Researcher: The target is a bacterial protein containing a thioredoxin-like fold.

Its sequence, possibly one domain of the protein, is: MSKEVWIIGVDPPCPRCALTRQRVERISKEMSVPLNIRHMIYSDLEAQAFAKSLGKETGTAKHVADKTGIHVDWDHVHAVVANPPSRPEDFDEIDGIARQWSPEMDEAIRHCQQKADSVGILMTPILVVDGQVKHHGSVPSLEQLRSWLV

The starting minibinder, 74 residues long, is: SKNPNDSPELRRKKAEVKREIRQLKREAKEPETRATLEKYERRVDDLPDGHEAFMTLEYLKAVLREFKERRAAQ

Predicted structure:
């Protein structure tokens, strides 16, 4: 039986959600038994119900920042997206807005990611495999994704 | 623009993106594609002035580019 994989993000997709989705889809195509992938939005009722069953809610980095009082320099985040300082290792394999991701984008909101669990938020992008949250709040590496999915 | 509090820059960007959405809606063959574009048009109308709105419009423009590229390839 193929694994059930949910990727819960934002619409329209930001670079972080887009890259996560593309990496998972690409890994699935390499597998002999492909994944059963669902792409969802954090505000979808089903995504919210899943998070609620764990005593949590879905949200973005902004939702975490608002709830924790963490200051995020959003002008800096925008600048990093507009002119990424570095490229992911799989740059030639990705397209569209995902190419505007960099490790610096995730680093700019790392404090939110670190505190998301403490305020009961699964922070986008959220990766769920067979009903278990494997990761949330940053773009997982290819190595991490293969360890959870293959 | 439906929101009189929008800055001139935001009004201009919203209008630009809405024109692209409307063009793609006129060309769309599939009902699902039209429904998605209608959703995005409403999203643009509802964006409040601020940095988040400009980021959202930037991401949406990238999505619209993908729609155009996929159609050109067909």
């Amino acid at each position: 039986m193929s694994k059930e994989v949910w990727i819960i993000g934002v619409d329209p997709p930001c670079p972080r959600c887009a890259l996560t989705r593309q990496r998972v889809e690409r890994i699935s195509k390499e597998m002999s038994v492909p994944l059963n992938i669902r792409h969802m939005i954090y505000s979808d009722l089903e995504a919210q119900a899943f998070a609620k069953s764990l005593g949590k809610e879905t949200g973005t980095a902004k939702h975490v920042a608002d709830k924790t009082g963490i200051h995020v320099d959003w002008d800096h985040v925008h600048a990093v997206v507009a002119n990424p300082p570095s490229r992911p290792e799989d740059f030639d394999e990705i397209d569209g807005i995902a190419r505007q991701w960099s490790p610096e984008m995730d680093e700019a909101i790392r404090h939110c990611q670190q505190k998301a669990d403490s305020v009961g938020i699964l922070m986008t992008p959220i990766l769920v495999v067979d009903g278990q949250v494997k990761h949330h709040g940053s773009v997982p590496s290819l190595e991490q994704l293969r360890s959870w999915l293959v | 623009s439906k929101n009189p509090n929008d800055s001139p820059e935001l009004r201009r960007k919203k209008a630009e993106v809405k024109r692209e959405i409307r063009q793609l809606k006129r060309e769309a063959k599939e009902p699902e594609t039209r429904a998605t574009l209608e959703k995005y048009e409403r999203r643009v109308d509802d964006l409040p002035d601020g940095h988040e709105a400009f980021m959202t419009l930037e991401y949406l423009k990238a999505v619209l580019r993908e729609f155009k590229e996929r159609r050109a390839a067909q």

Where does it sit?

Modeller: Its second and third helices lie against the target's loop from Asp11 to Cys14, the helix bearing His78, and the area around Ile97. Every structure and outcome here is computed, not measured.

Researcher: Take T56L with Y59F, in binder helix 3. Thr56 touches target Pro12, while Tyr59 covers target Pro12, Pro13, Cys14, Pro15 and Ile97.

Modeller: That variant is predicted to bind worse than the start. It has no reliable placement, so contacts cannot explain why.

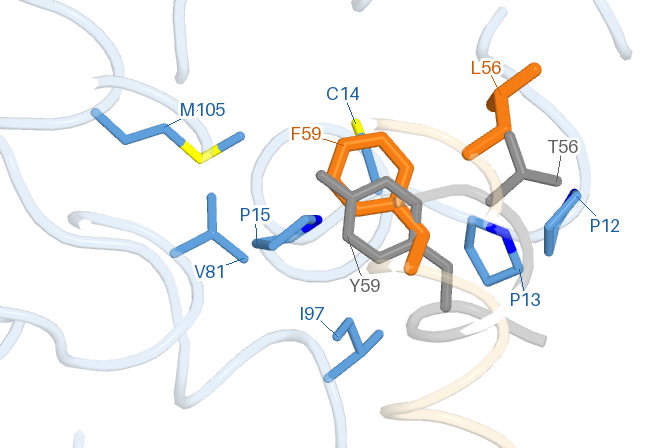
Y59F and T56L near target Pro12 to Pro15 and Ile97, with old side chains gray, new ones orange and target residues blue. In every panel, a dashed line is a polar contact in that particular model; the text follows the consensus of the predictions, so the two can differ.

Researcher: And Y40N with A62I? Tyr40, in helix 2, hydrogen-bonds to target Asp11 and rests against Pro12; Ala62, in helix 3, meets target Ile97.

Modeller: Predicted binding is far worse, and the pose uncertain. Asparagine may be too short to replace the tyrosine's contacts.

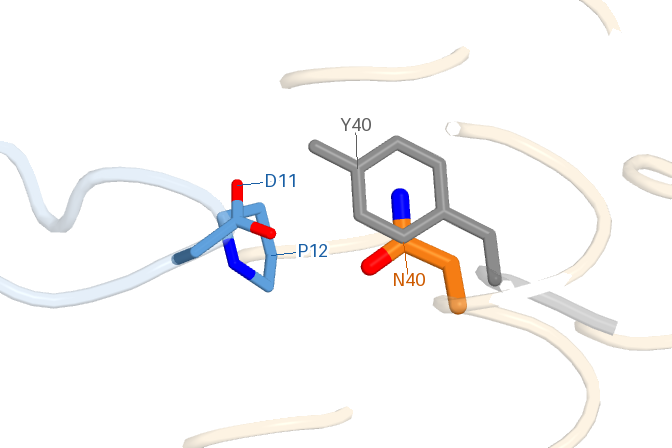
Y40N beside target Asp11 and Pro12.

Researcher: What about Y40I, V63F and E66N? Besides Tyr40, these replace two helix 3 residues: Val63, against target Pro13, and Glu66, grazing target Gly96.

Modeller: It is predicted to bind far worse, with no dependable pose. Isoleucine cannot make Tyr40's hydrogen bond, and phenylalanine might crowd the target loop.

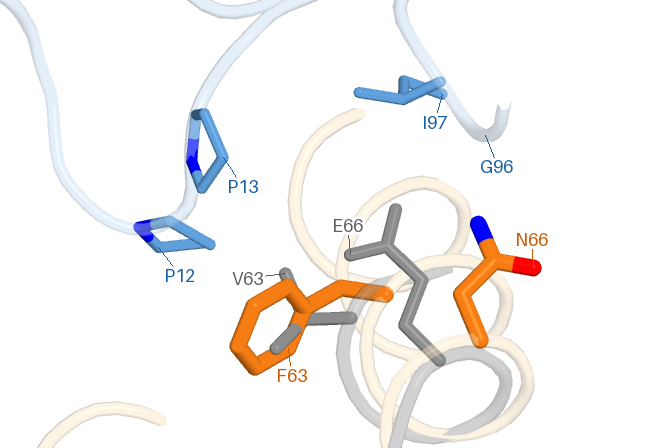
V63F and E66N on the earlier pose, near target Pro13 and Gly96.

Researcher: Consider E16K, E41Q and E58M. Glu16 in helix 1 and Glu41 in helix 2 make no lasting contact; Glu58 in helix 3 brushes target His78.

Modeller: This is predicted to bind far better, and all three edits enter the best design so far. Met58 lies against target His78, Val81 and Ala82, a largely nonpolar patch that should suit methionine over a carboxylate. Lys16 and Gln41 stay off the interface, though their share cannot be separated.

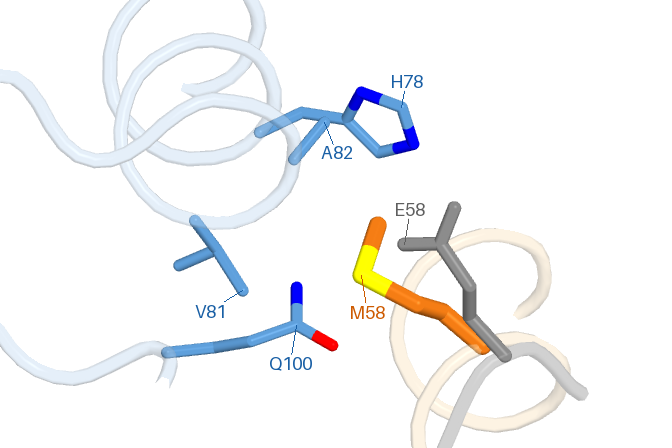
E58M with target His78, Val81 and Ala82.

Researcher: On that design, what do T36K, D45K and E52K do? Thr36 and Asp45, in helix 2, have no steady partner; Glu52, in helix 3, touches target Lys62.

Modeller: The variant is predicted to bind far worse and cannot be placed reliably. Added positive charge may repel that target lysine.

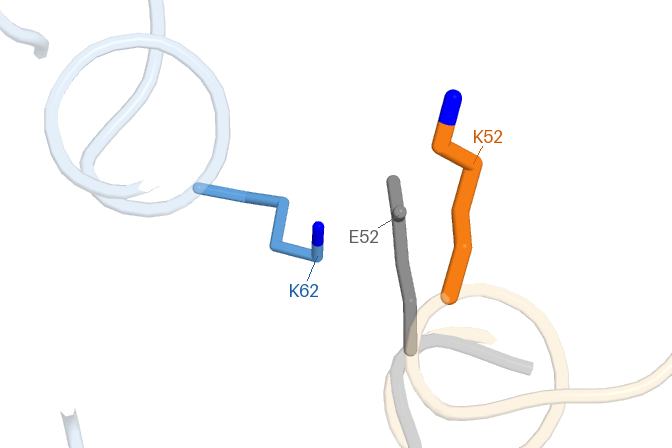
E52K beside target Lys62.

Researcher: And E52P with Y59L, changing the residues on target Lys62 and the proline-rich loop?

Modeller: Far worse binding is predicted, without a clear pose. Proline could disturb helix 3, and leucine lacks the flat ring that often stacks well on prolines.

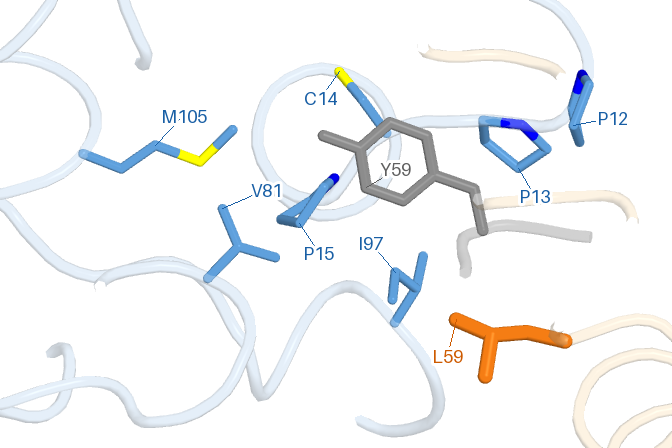
Y59L on the earlier pose, near target Pro12 to Pro15 and Ile97.

Researcher: What of Y59G and E66R, where Tyr59 spans that loop and Glu66 skims target Gly96?

Modeller: The pair is predicted to bind far worse. The binder shifts, with Gly59 only grazing target Ile97 and Gln100, and Arg66 grazing target Gly96 and Arg99. Losing the ring probably leaves the loop poorly covered.

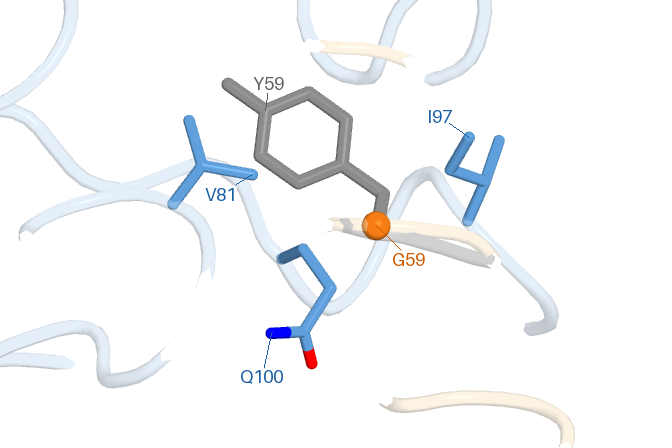
Y59G near target Val81, Ile97 and Gln100, with the old binder laid onto the new pose.

Researcher: How about R43E and V63P? Arg43, in helix 2, hydrogen-bonds to target Asp11's backbone, and Val63 touches target Pro13.

Modeller: Binding is predicted to be far worse, with the placement unresolved. Glutamate may repel target Asp11, while proline may kink helix 3.

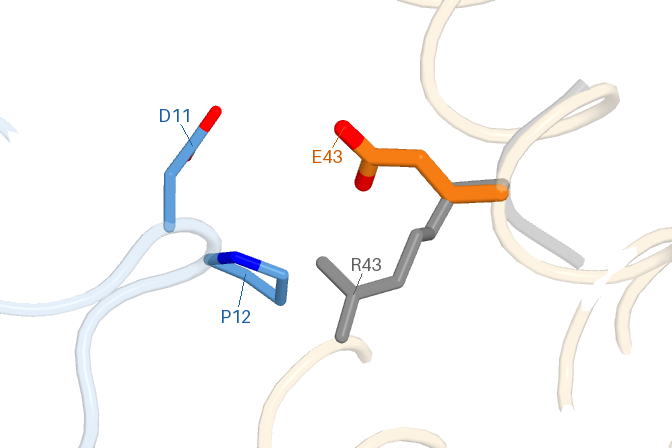
R43E beside target Asp11 and Pro12.

Researcher: Take Y59F, L60I and A62I. Tyr59 covers the loop, neighbouring Leu60 brushes target Pro12, and Ala62 meets target Ile97.

Modeller: This variant is predicted to bind far worse. Ile60 sits on target Pro12 and Ile62 on target Ile97, but Phe59 loses target Pro13, and binder His51 loses its hydrogen bond to target Asp75. The missing hydroxyl or the branched isoleucines may alter the fit.

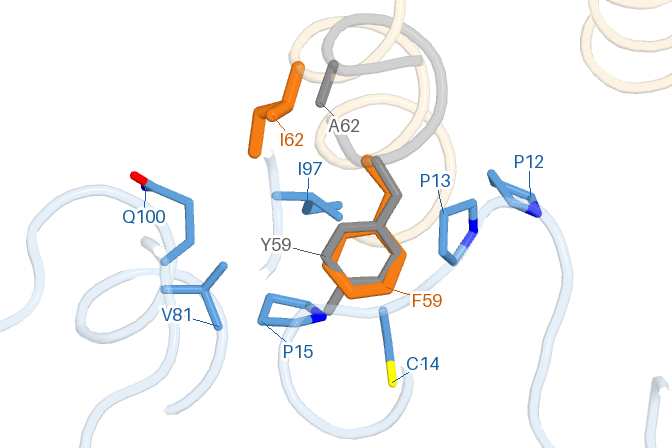
Y59F and A62I near target Pro12 to Pro15 and Ile97.

Researcher: And R43L with Y59N, replacing the bond to target Asp11's backbone and the ring over the loop?

Modeller: It is predicted to bind far worse. Leu43 reaches target Pro12, but Asn59 keeps only target Pro13, Cys14 and Ile97, and His51's hydrogen bond goes. A small polar residue likely covers the prolines poorly.

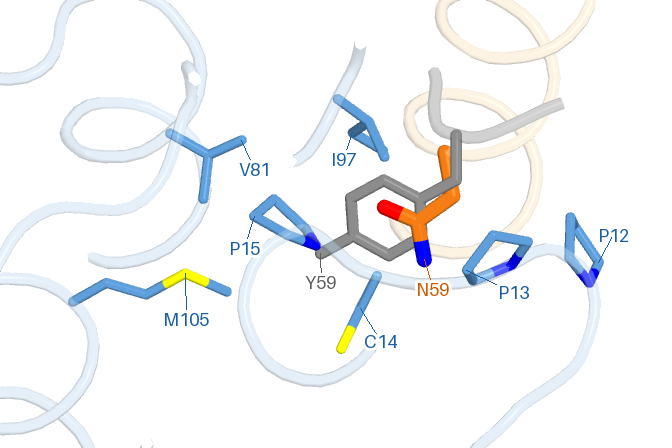
Y59N near target Pro12 to Pro15 and Ile97.

Researcher: What about Y40I and V63W? Tyr40 contacts target Asp11 and Pro12, and Val63 target Pro13.

Modeller: The prediction is far worse binding, with no trustworthy pose. Either the lost hydrogen bond or tryptophan's bulk could contribute.

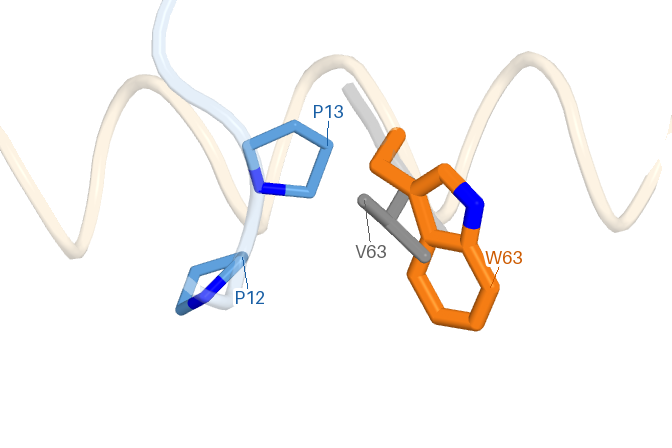
V63W on the earlier pose, beside target Pro12 and Pro13.

Researcher: Consider M55Y and L60F. Met55, in helix 3, rests on target Val77 and His78; Leu60 lightly touches target Pro12.

Modeller: That design is predicted to bind far worse, and its position is uncertain. Two rigid rings may not fit where more flexible side chains do.

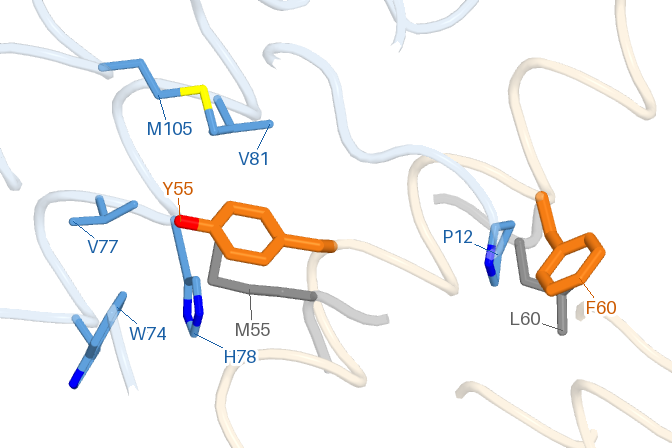
M55Y and L60F near target Pro12, Trp74, Val77 and His78.

Researcher: And E52L, Y59A and V63W, whose old residues meet target Lys62, the loop with Ile97, and Pro13, respectively?

Modeller: Predicted binding is far worse. In a shifted pose, Leu52 meets target Val10, Ala59 retains only target Ile97, and Trp63 finds no steady partner. A ring at position 63 apparently cannot stand in for Tyr59.

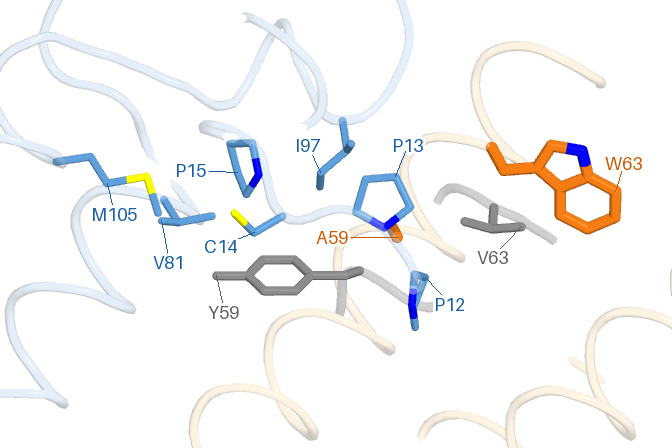
Y59A and V63W near target Pro12 to Pro15 and Ile97.

Researcher: How about A15R and E52Q? Ala15, in helix 1, has no stable contact, while Glu52 lies against target Lys62.

Modeller: This is predicted to bind better and becomes the best design so far. Gln52 still touches target Lys62, Arg15 makes no steady contact, and Met55 moves from target Val77 to Trp74. Position 52 seems not to need a negative charge, but the contacts do not clearly explain the gain.

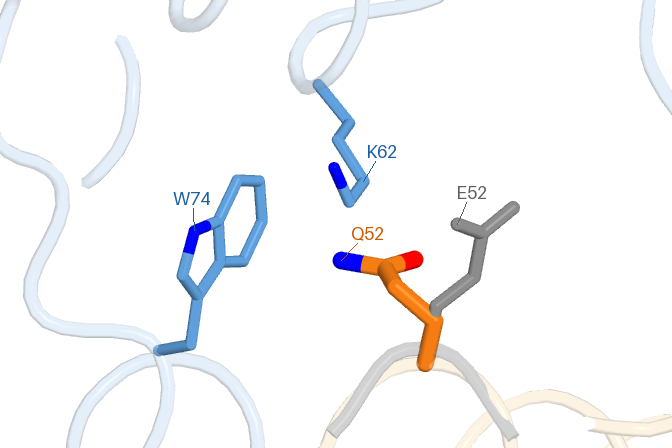
E52Q with target Lys62 and Trp74.

Researcher: What of M58I, Y59V and A62M? Met58 covers target His78, Val81 and Ala82, Tyr59 the loop, and Ala62 target Ile97.

Modeller: The variant is predicted to bind far worse, with no settled placement. Isoleucine and valine have less reach and branch near the backbone, which may weaken both packing and helix.

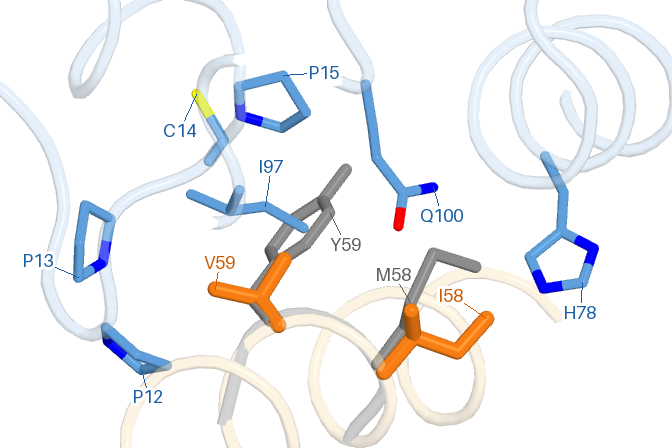
Y59V and M58I on the earlier pose, near target Pro12 to Pro15, His78 and Ile97.

Researcher: Take R43M, Q52E and Y59R. The old residues contact the target's Asp11 backbone, Lys62 and loop, respectively.

Modeller: Far worse binding is predicted. The binder moves, Met43 touches target Pro12, and Glu52 has no steady partner. Arg59 hydrogen-bonds to target Pro12's backbone and keeps target Ile97, but loses target Pro13 to Pro15, suggesting that one bond cannot replace broad packing.

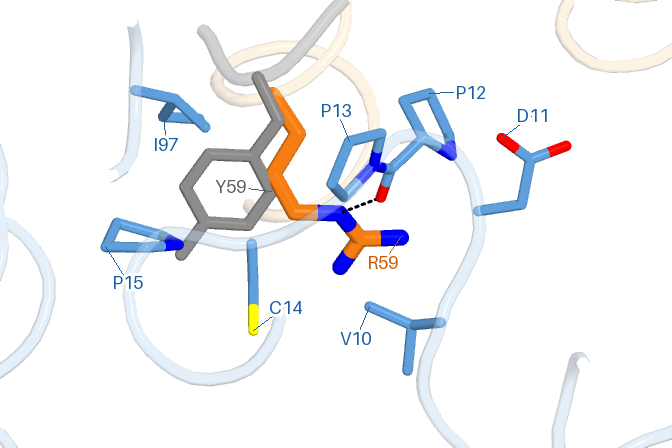
Y59R near target Val10 to Pro15 and Ile97.

Researcher: And R43Q with G50Y? Arg43 bonds to target Asp11's backbone; Gly50, at the start of helix 3, has no lasting contact.

Modeller: It is predicted to bind better, so both edits stay. Gln43 has no steady contact, while Tyr50 lies against target His78. The pose shifts: His51 trades its hydrogen bond to target Asp75 for one to target His78, Asp49 meets target Lys62, and Lys39 loses its salt bridge to target Asp11. Gains around the target histidine may outweigh the losses, though neither edit is isolated.

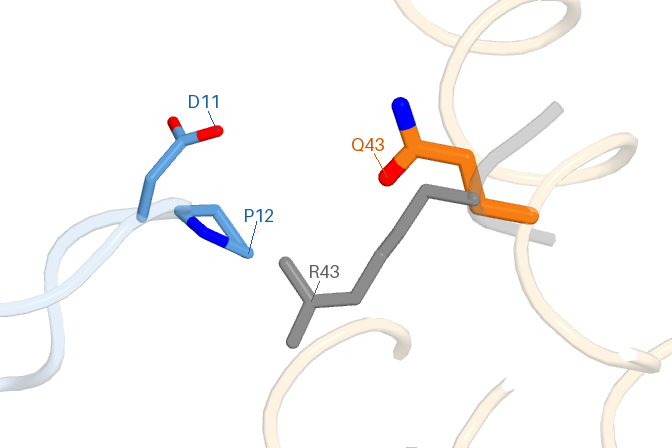
R43Q beside target Asp11 and Pro12.

Researcher: Which design is best overall?

Modeller: That one, carrying A15R, E16K, E41Q, R43Q, G50Y, E52Q and E58M. It is predicted to bind far better than the start, with a confidently modelled interface.

Its sequence is: SKNPNDSPELRRKKRKVKREIRQLKREAKEPETRATLEKYQRQVDDLPDYHQAFMTLMYLKAVLREFKERRAAQ

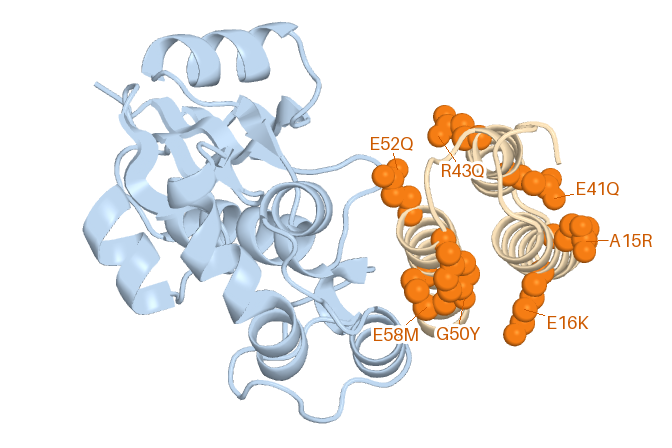
The final complex, with the target pale blue, the binder pale orange and side chains that differ from the start as orange spheres.

Researcher: What does this target want from a binder?

Modeller: The predictions favor two tyrosines on the target loop: Tyr40, hydrogen-bonded to target Asp11, and Tyr59, against target Pro12, Pro13 and Ile97. Every variant replacing either fares worse, though always alongside other edits.

They also favor rings around target His78, supplied by binder Tyr50, His51 and Phe54, and flexible nonpolar side chains on target Val81, supplied by binder Met55 and Met58. Small Ala62 fits against target Gly96 and Ile97. Polar contacts flank this core: Asp49 forms a salt bridge with target Lys62, Glu69 forms another with target Arg99, and Arg65 hydrogen-bonds to target Gln100 and the Gly96 backbone.

Glutamine is accepted at binder positions 43 and 52. With the caution that edits come in groups, the predictions argue against enlarging Ala62 or Val63, putting rings at 55 and 60, introducing proline into helix 3, or placing like charges opposite target Asp11 and Lys62.